Target, a bacterial inorganic pyrophosphatase (the chain shown may be one domain of it): MSQFSIYCKDKLVGHSKLESSDPPMGVAFGDFIPNNTYEDVKPEIVVSYGHQEHLELKVFTESGKQIPCIAVAIQDNTAELPEWLIVEVLGIPYPEYEEIFPQHVEAYKNKFKK
Starting binder, a nanobody: EVQLVESGGGLVRAGGSLRLSCAASLRSPSLFIRSMGWFRQDPGKEREFVAAIALSGDLASYPDSVKGRFTISKDNARNAVYLQMNNLKPEDTAVYYCAVLAYDVKESEDLEYWGQGTQVTVSS

The predicted pose of the binder on its target:
Amino acid sequence: MSQFSIYCKDKLVGHSKLESSDPPMGVAFGDFIPNNTYEDVKPEIVVSYGHQEHLELKVFTESGKQIPCIAVAIQDNTAELPEWLIVEVLGIPYPEYEEIFPQHVEAYKNKFKK
Amino acid sequence: EVQLVESGGGLVRAGGSLRLSCAASLRSPSLFIRSMGWFRQDPGKEREFVAAIALSGDLASYPDSVKGRFTISKDNARNAVYLQMNNLKPEDTAVYYCAVLAYDVKESEDLEYWGQGTQVTVSS
Repeated sequence: MSQFSIYCKDKLVGHSKLESSDPPMGVAFGDFIPNNTYEDVKPEIVVSYGHQEHLELKVFTESGKQIPCIAVAIQDNTAELPEWLIVEVLGIPYPEYEEIFPQHVEAYKNKFKK
Repeated sequence: EVQLVESGGGLVRAGGSLRLSCAASLRSPSLFIRSMGWFRQDPGKEREFVAAIALSGDLASYPDSVKGRFTISKDNARNAVYLQMNNLKPEDTAVYYCAVLAYDVKESEDLEYWGQGTQVTVSS
């Protein structure tokens, strides 16, 4: 399973497998696994969900290619539930979405054949 | 668990307009709603994506077949979405199903919830 790198501006703040999806929306999301640097930005992440443009969040593939998208967001509600730490990549255009996430597109097609 | 209340729909002539509504109620503290939207289905065909909107940001998506004619909007306070359908064509005739994509952070599980469906009929 591919592991994606999450940056806040020029600093790596963690990783995710982006294991969940909403292909029609161009969305991939999953558990966010933070590194030690994340603690420096966590207070701002917690209070800014829904309007995190100033954090310049970015996502890169394992090969170092930045994923084109409208926005990257981190939802940190770990104060409510420890497991609630999610990264979302929104509005990935086609054909890039299918190139990066062929498994998500295939799973989506199979879901509706039942 | 999520419960859905759908409304709207009906019969209109080509060129007319209709507005659909869908409201969701959360029944679990570990769920969050990611997006809401509509799919439509003619008898004997696969469901077709119509529109969706993320509740966490300003992101809406449409296929080319409805782009420019249909607009989805949200009311986060009510967990509700609305589909404004303008310049309707006979090919838009279908049962329209509200769909909710949710995530259970405790179970790490994607969940889908579907409405009962609303008939939209566009006569030529």

Residues are numbered sequentially along each chain, not by an antibody scheme. Nothing here has been tested at the bench: the structures and the effects on binding are all model predictions.

The site on the target is largely greasy, with charge at its edges. In the starting model, binder residue F32 (CDR1) lies against target W84 and I86, while R34 contacts F29 and forms a salt bridge with E88. S35 hydrogen-bonds to D22. In CDR2, A52, L59 and S61 gather around M25, with L59 also reaching L90 and G91, and S56 meets Y49. In CDR3, Y103 covers F29 and I86, V105 meets W84, D110 hydrogen-bonds to S20, and E112 pairs with K111. Framework residues F39 and W114 lean on F112, and F49 on P24. This design is the first template; each variant below is compared with the template of the moment.

The first variant carries the edit Y103W, in CDR3. After Y103W, the predicted affinity for the target is about the same, and the template is kept. Y103 contacts target F29 and I86; W103 holds both and adds S20. Both side chains are large and aromatic, which probably explains the small effect.

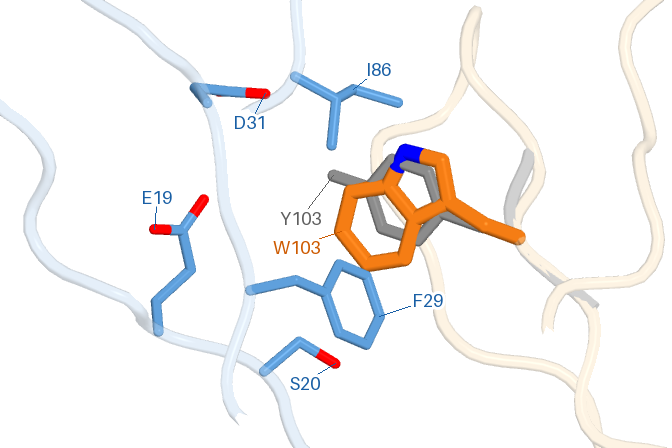
Close-up of Y103W, with the old side chain in gray, the new one in orange and target residues E19, S20, F29, D31 and I86 in blue. Here and below, any dashes link polar atoms that lie close in one sampled model; only those that persist from model to model count as bonds in the text.

The next variant carries A60G, in CDR2. Predicted affinity class for A60G: compromised. The template stays. A60 only grazes target M25, and the model cannot place the glycine variant with confidence. Glycine removes a methyl group and loosens the backbone, a plausible reason for the loss.

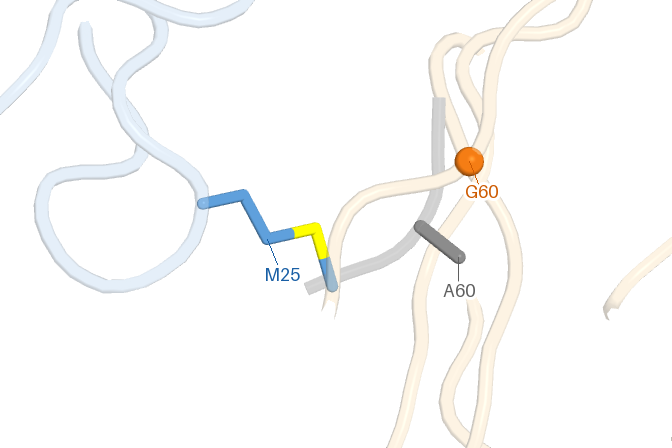
Close-up of A60G beside target residue M25.

L59D changes a neighboring CDR2 position. Of the two, the template and the L59D variant, the better predicted binder of the target is neither, so the template stands. L59 packs against target M25, L90 and G91; D59 keeps only a slight touch on M25, and nearby A52 loses its own contact there. Such losses would lead one to expect a lower predicted affinity, so the contacts do not explain this result.

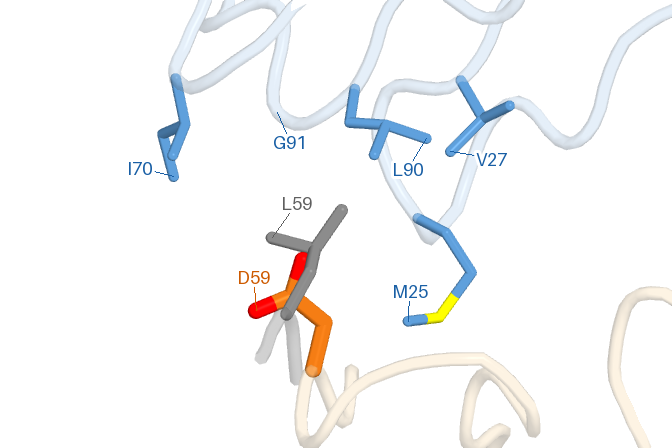
Close-up of L59D with target residues M25, V27, I70, L90 and G91.

S30A+F32I+S56L combines two CDR1 edits with one in CDR2. After S30A+F32I+S56L, the predicted affinity for the target is lower, and the template is kept. S30 lightly touches target L81 and W84, F32 covers W84 and I86, and S56 meets Y49. The variant has no reliable modelled placement, so there are no new contacts to weigh, and the loss cannot be assigned to any one edit.

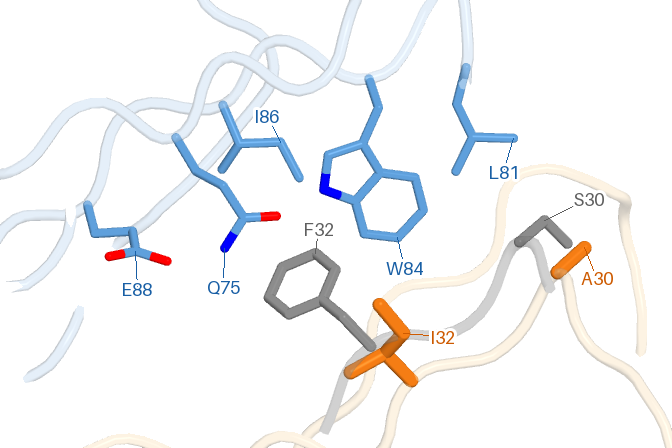
Close-up of S30A and F32I with target residues Q75, L81, W84, I86 and E88.

F32H+V105F pairs a CDR1 edit with a CDR3 edit. Predicted affinity class for F32H+V105F: severely compromised. The template remains. F32 and V105 both pack on target W84, and F32 also reaches I86. The model again finds no trustworthy placement. Histidine is more polar than phenylalanine, which may suit this greasy patch poorly, but the share owed to V105F is unknown.

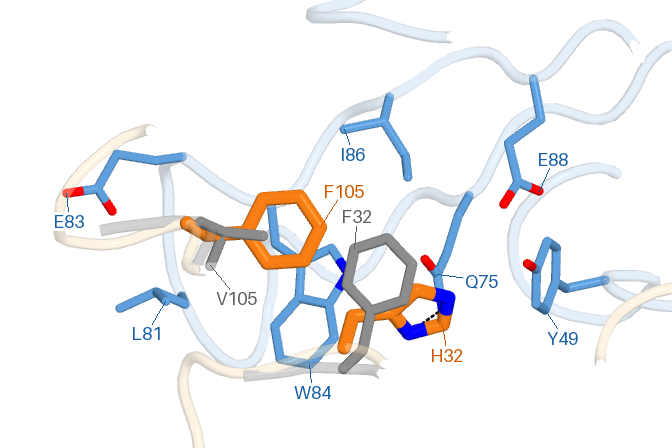
Close-up of F32H and V105F with target residues Y49, Q75, L81, E83, W84, I86 and E88.

S56T+A60G+Y103V spans CDR2 and CDR3. Of the two, the template and the S56T+A60G+Y103V variant, the better predicted binder of the target is the template, by a wide margin. S56 sits on target Y49, A60 brushes M25, and Y103 covers F29 and I86; the variant's own placement is too uncertain to read. Valine lacks the aromatic ring that Y103W preserves, which may contribute, as may A60G, already unfavorable alone.

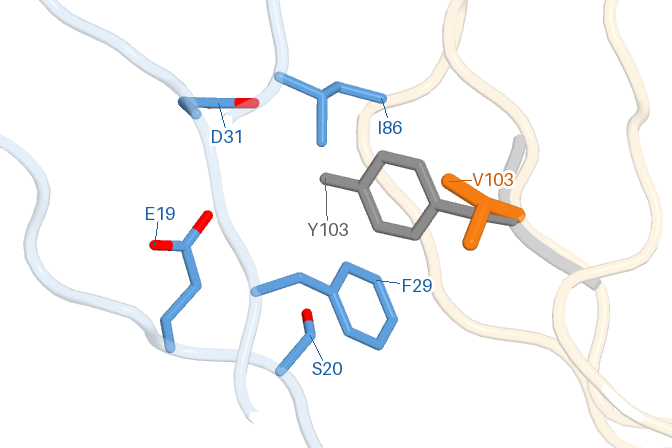
Close-up of Y103V with target residues E19, S20, F29, D31 and I86.

S35I alters CDR1. After S35I, the predicted affinity for the target is higher, and this variant becomes the template. S35 hydrogen-bonds to target D22; I35 gives that up and packs on D22 and M25 instead. F32 gains Q75, while S61 loses M25 and L101 loses D22. Greasy contact with M25 probably repays the lost hydrogen bond.

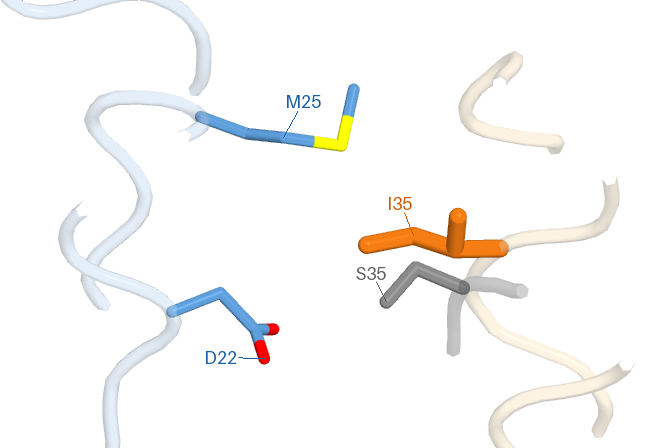
Close-up of S35I with target residues D22 and M25.

L55N+S56N changes two adjacent CDR2 residues. Predicted affinity class for L55N+S56N: compromised. The S35I template stays. N55 trades a light touch on target G50 for one on Y49. N56 keeps the contact with Y49 and the hydrogen bond to E88 that S56 makes, and adds L90. L59 loses G91, but R34 and S61 gain contacts, so the contact changes do not account for the loss.

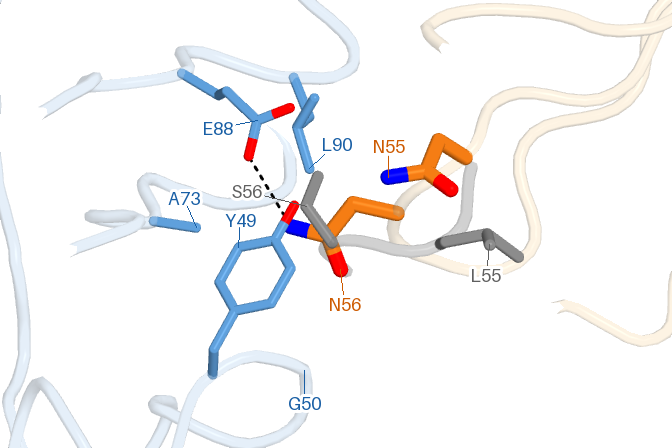
Close-up of L55N and S56N with target residues Y49, G50, A73, E88 and L90.

F32V tests CDR1 position 32 alone. Of the two, the template and the F32V variant, the better predicted binder of the target is the template. F32 spans target Q75, W84 and I86, whereas V32 retains only W84. The shorter side chain probably covers too little of the patch in this setting.

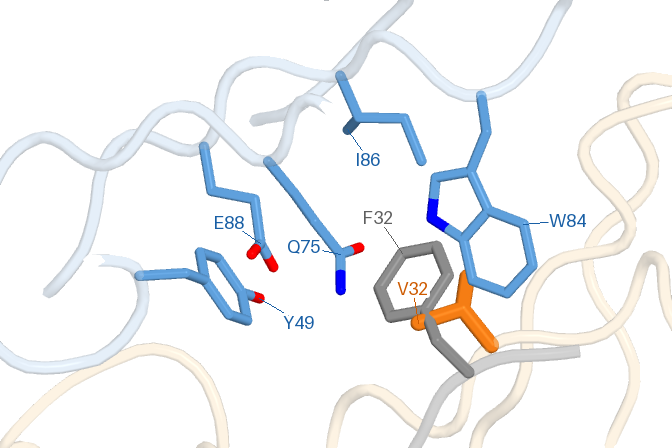
Close-up of F32V with target residues Y49, Q75, W84, I86 and E88.

K106R swaps one basic CDR3 residue for another. After K106R, the predicted affinity for the target is about the same, and the template does not change. K106 lies loosely near target L81 and E83; R106 forms a salt bridge with E83. As the positive charge is there either way, the modest effect is perhaps unsurprising.

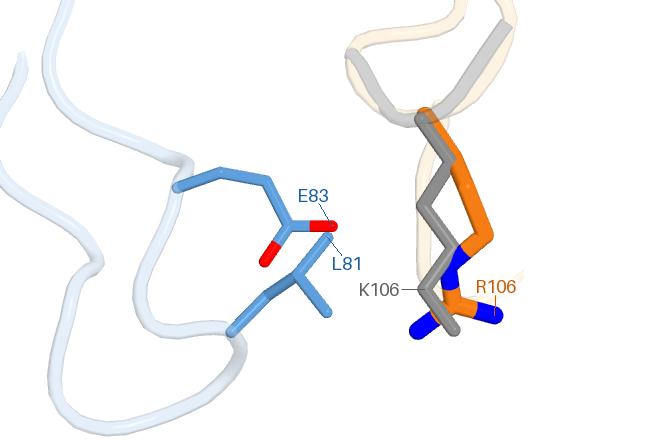
Close-up of K106R with target residues L81 and E83.

L59Y returns to CDR2 position 59. Predicted affinity class for L59Y: improved. It is the new template. Y59 keeps the contacts of L59 with target M25, L90 and G91, adds I70, and its side chain hydrogen-bonds to the backbone of M25. Tyrosine's size and hydroxyl group probably both help. This outweighs two apparent costs: I35 loses target D22, and binder D58 comes near the like-charged target E53.

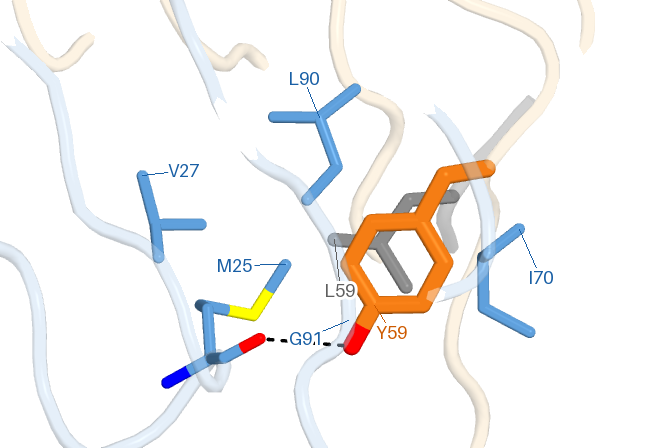
Close-up of L59Y with target residues M25, V27, I70, L90 and G91.

G57P is another CDR2 edit. Of the two, the template and the G57P variant, the better predicted binder of the target is the template, by a large margin. G57 skims target G50 and L90; P57 packs on L90, but the whole modelled pose shifts. A54 loses L90 and S56 loses its hydrogen bond to E88. Proline's rigid backbone is a likely cause.

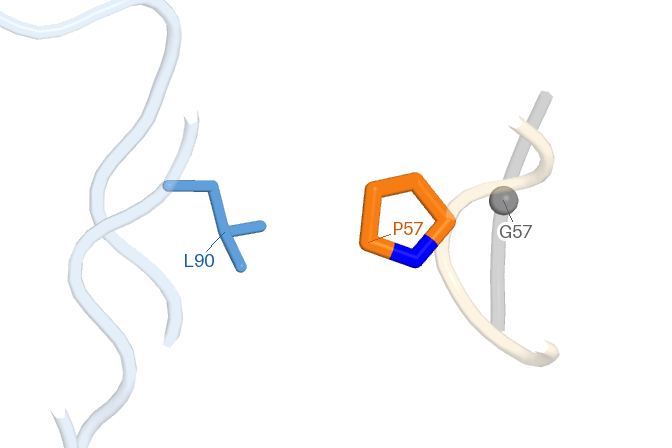
Close-up of G57P with target residue L90, the old binder laid onto the new pose.

R34I+I35T+D110A joins two CDR1 edits to one in CDR3. After R34I+I35T+D110A, the predicted affinity for the target is higher, and the variant becomes the template. R34, which no longer forms its starting salt bridge in this template, packs on target F29, and so does I34. T35 keeps the M25 contact of I35 and hydrogen-bonds to D22. A110, like D110, is only marginally in contact. Threonine's mix of methyl and hydroxyl may suit its two neighbors, but no single edit can claim the gain.

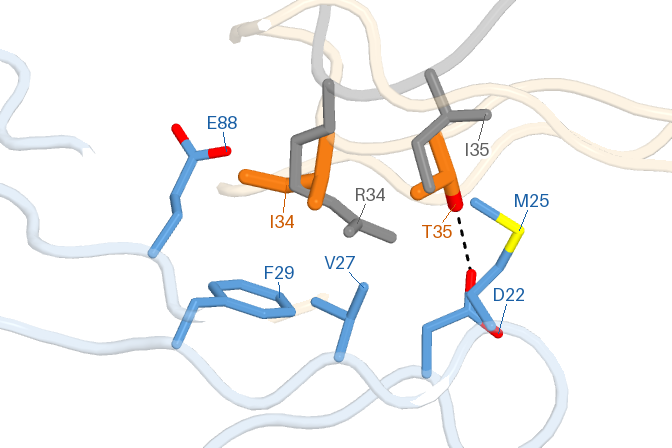
Close-up of R34I and I35T with target residues D22, M25, V27, F29 and E88.

A110Y revisits that CDR3 position. Predicted affinity class for A110Y: severely compromised. The template is unchanged. A110 lightly touches target S20 and F29; Y110 hydrogen-bonds to K111. Meanwhile Y103 and S108 both lose hydrogen bonds to D31, and V105 loses I86. The bulky tyrosine probably disturbs the rest of CDR3 for the sake of one new bond.

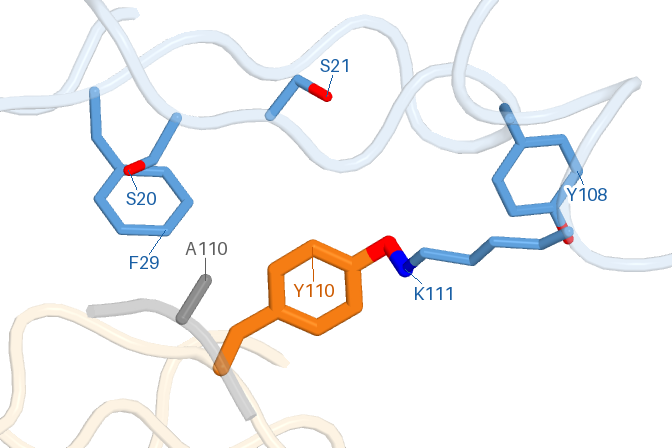
Close-up of A110Y with target residues S20, S21, F29, Y108 and K111.

F32V+S61A combines a CDR1 edit seen before with one in CDR2. Of the two, the template and the F32V+S61A variant, the better predicted binder of the target is the variant, which becomes the template. V32 again keeps target W84 and gives up Q75 and I86, while A61 holds M25 as S61 does. I34 gains E88, Y103 gains G30 and V105 gains E83. F32V alone is unfavorable in an earlier template, so either S61A or the changed surroundings may offset its cost.

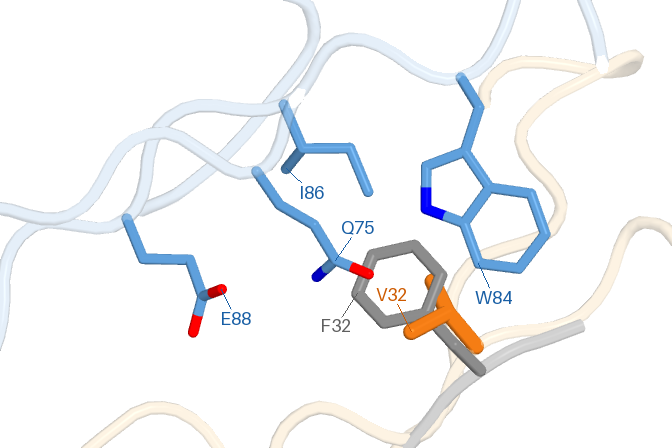
Close-up of F32V with target residues Q75, W84, I86 and E88.

G57V+K106R+E112D spans CDR2 and CDR3. After G57V+K106R+E112D, the predicted affinity for the target is higher, and the variant replaces the template. V57 packs on target A71 and L90, where G57 only touches G50, though A54 loses L90. The contact at position 106 moves from E83 to L81, and D112 keeps the salt bridge to K111. The added greasy contact of V57 is a plausible contributor, but the three edits are not separated.

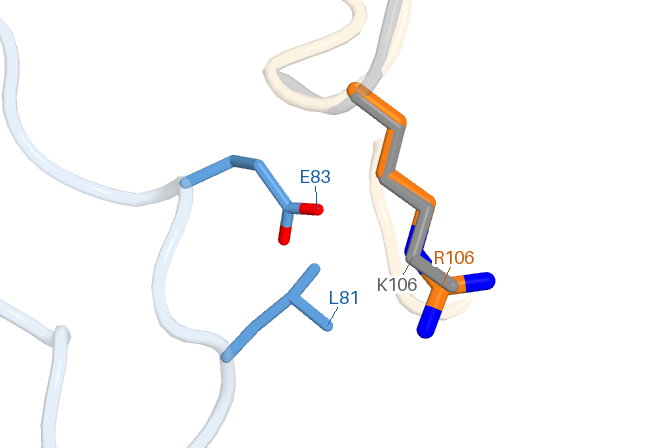
Close-up of K106R with target residues L81 and E83.

This last variant is the best design overall, predicted to bind far better than the starting one.
Final binder: EVQLVESGGGLVRAGGSLRLSCAASLRSPSLVIITMGWFRQDPGKEREFVAAIALSVDYAAYPDSVKGRFTISKDNARNAVYLQMNNLKPEDTAVYYCAVLAYDVRESEALDYWGQGTQVTVSS

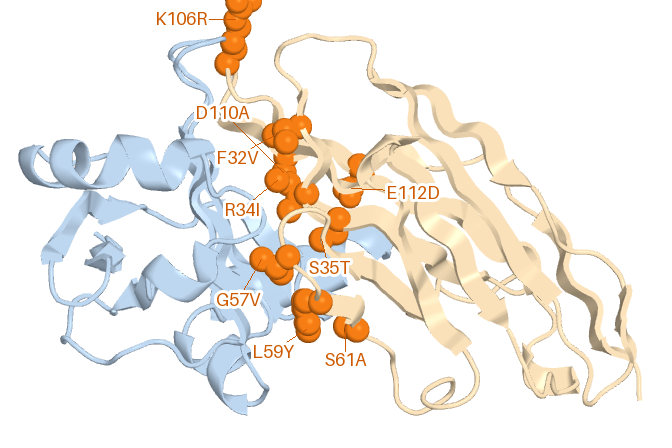
The whole final complex, with the target in pale blue, the binder in pale orange and the side chains that differ from the start as orange spheres.

For this target, the predictions favor a binder that fills the greasy surface and keeps a few polar links. Around M25, position 59 favors a large aromatic residue with a hydroxyl group: tyrosine improves on leucine. Position 35 favors isoleucine over serine, and threonine serves well within a combined variant. Small residues suffice at 52 and 61, but glycine at 60 is best avoided.

Position 103 seems to need an aromatic side chain over F29 and I86, since tryptophan is tolerated and valine appears only in a combination with much lower predicted affinity. At 32, facing W84, phenylalanine is the safer choice in the early templates, while valine works in the final context. Position 57 accepts valine in a favorable combination, but proline is strongly disfavored.

Among the polar positions, serine at 56 is worth keeping, as every variant that replaces it is predicted to be worse, though always alongside other edits. An acidic residue at 112 keeps the salt bridge to K111, and either lysine or arginine serves at 106 near E83 and L81. Position 110 should stay small: alanine sits in an improved variant, and tyrosine there is heavily penalized. More broadly, a new contact is a poor bargain, by these predictions, when it shifts the pose or costs the hydrogen bonds to D31.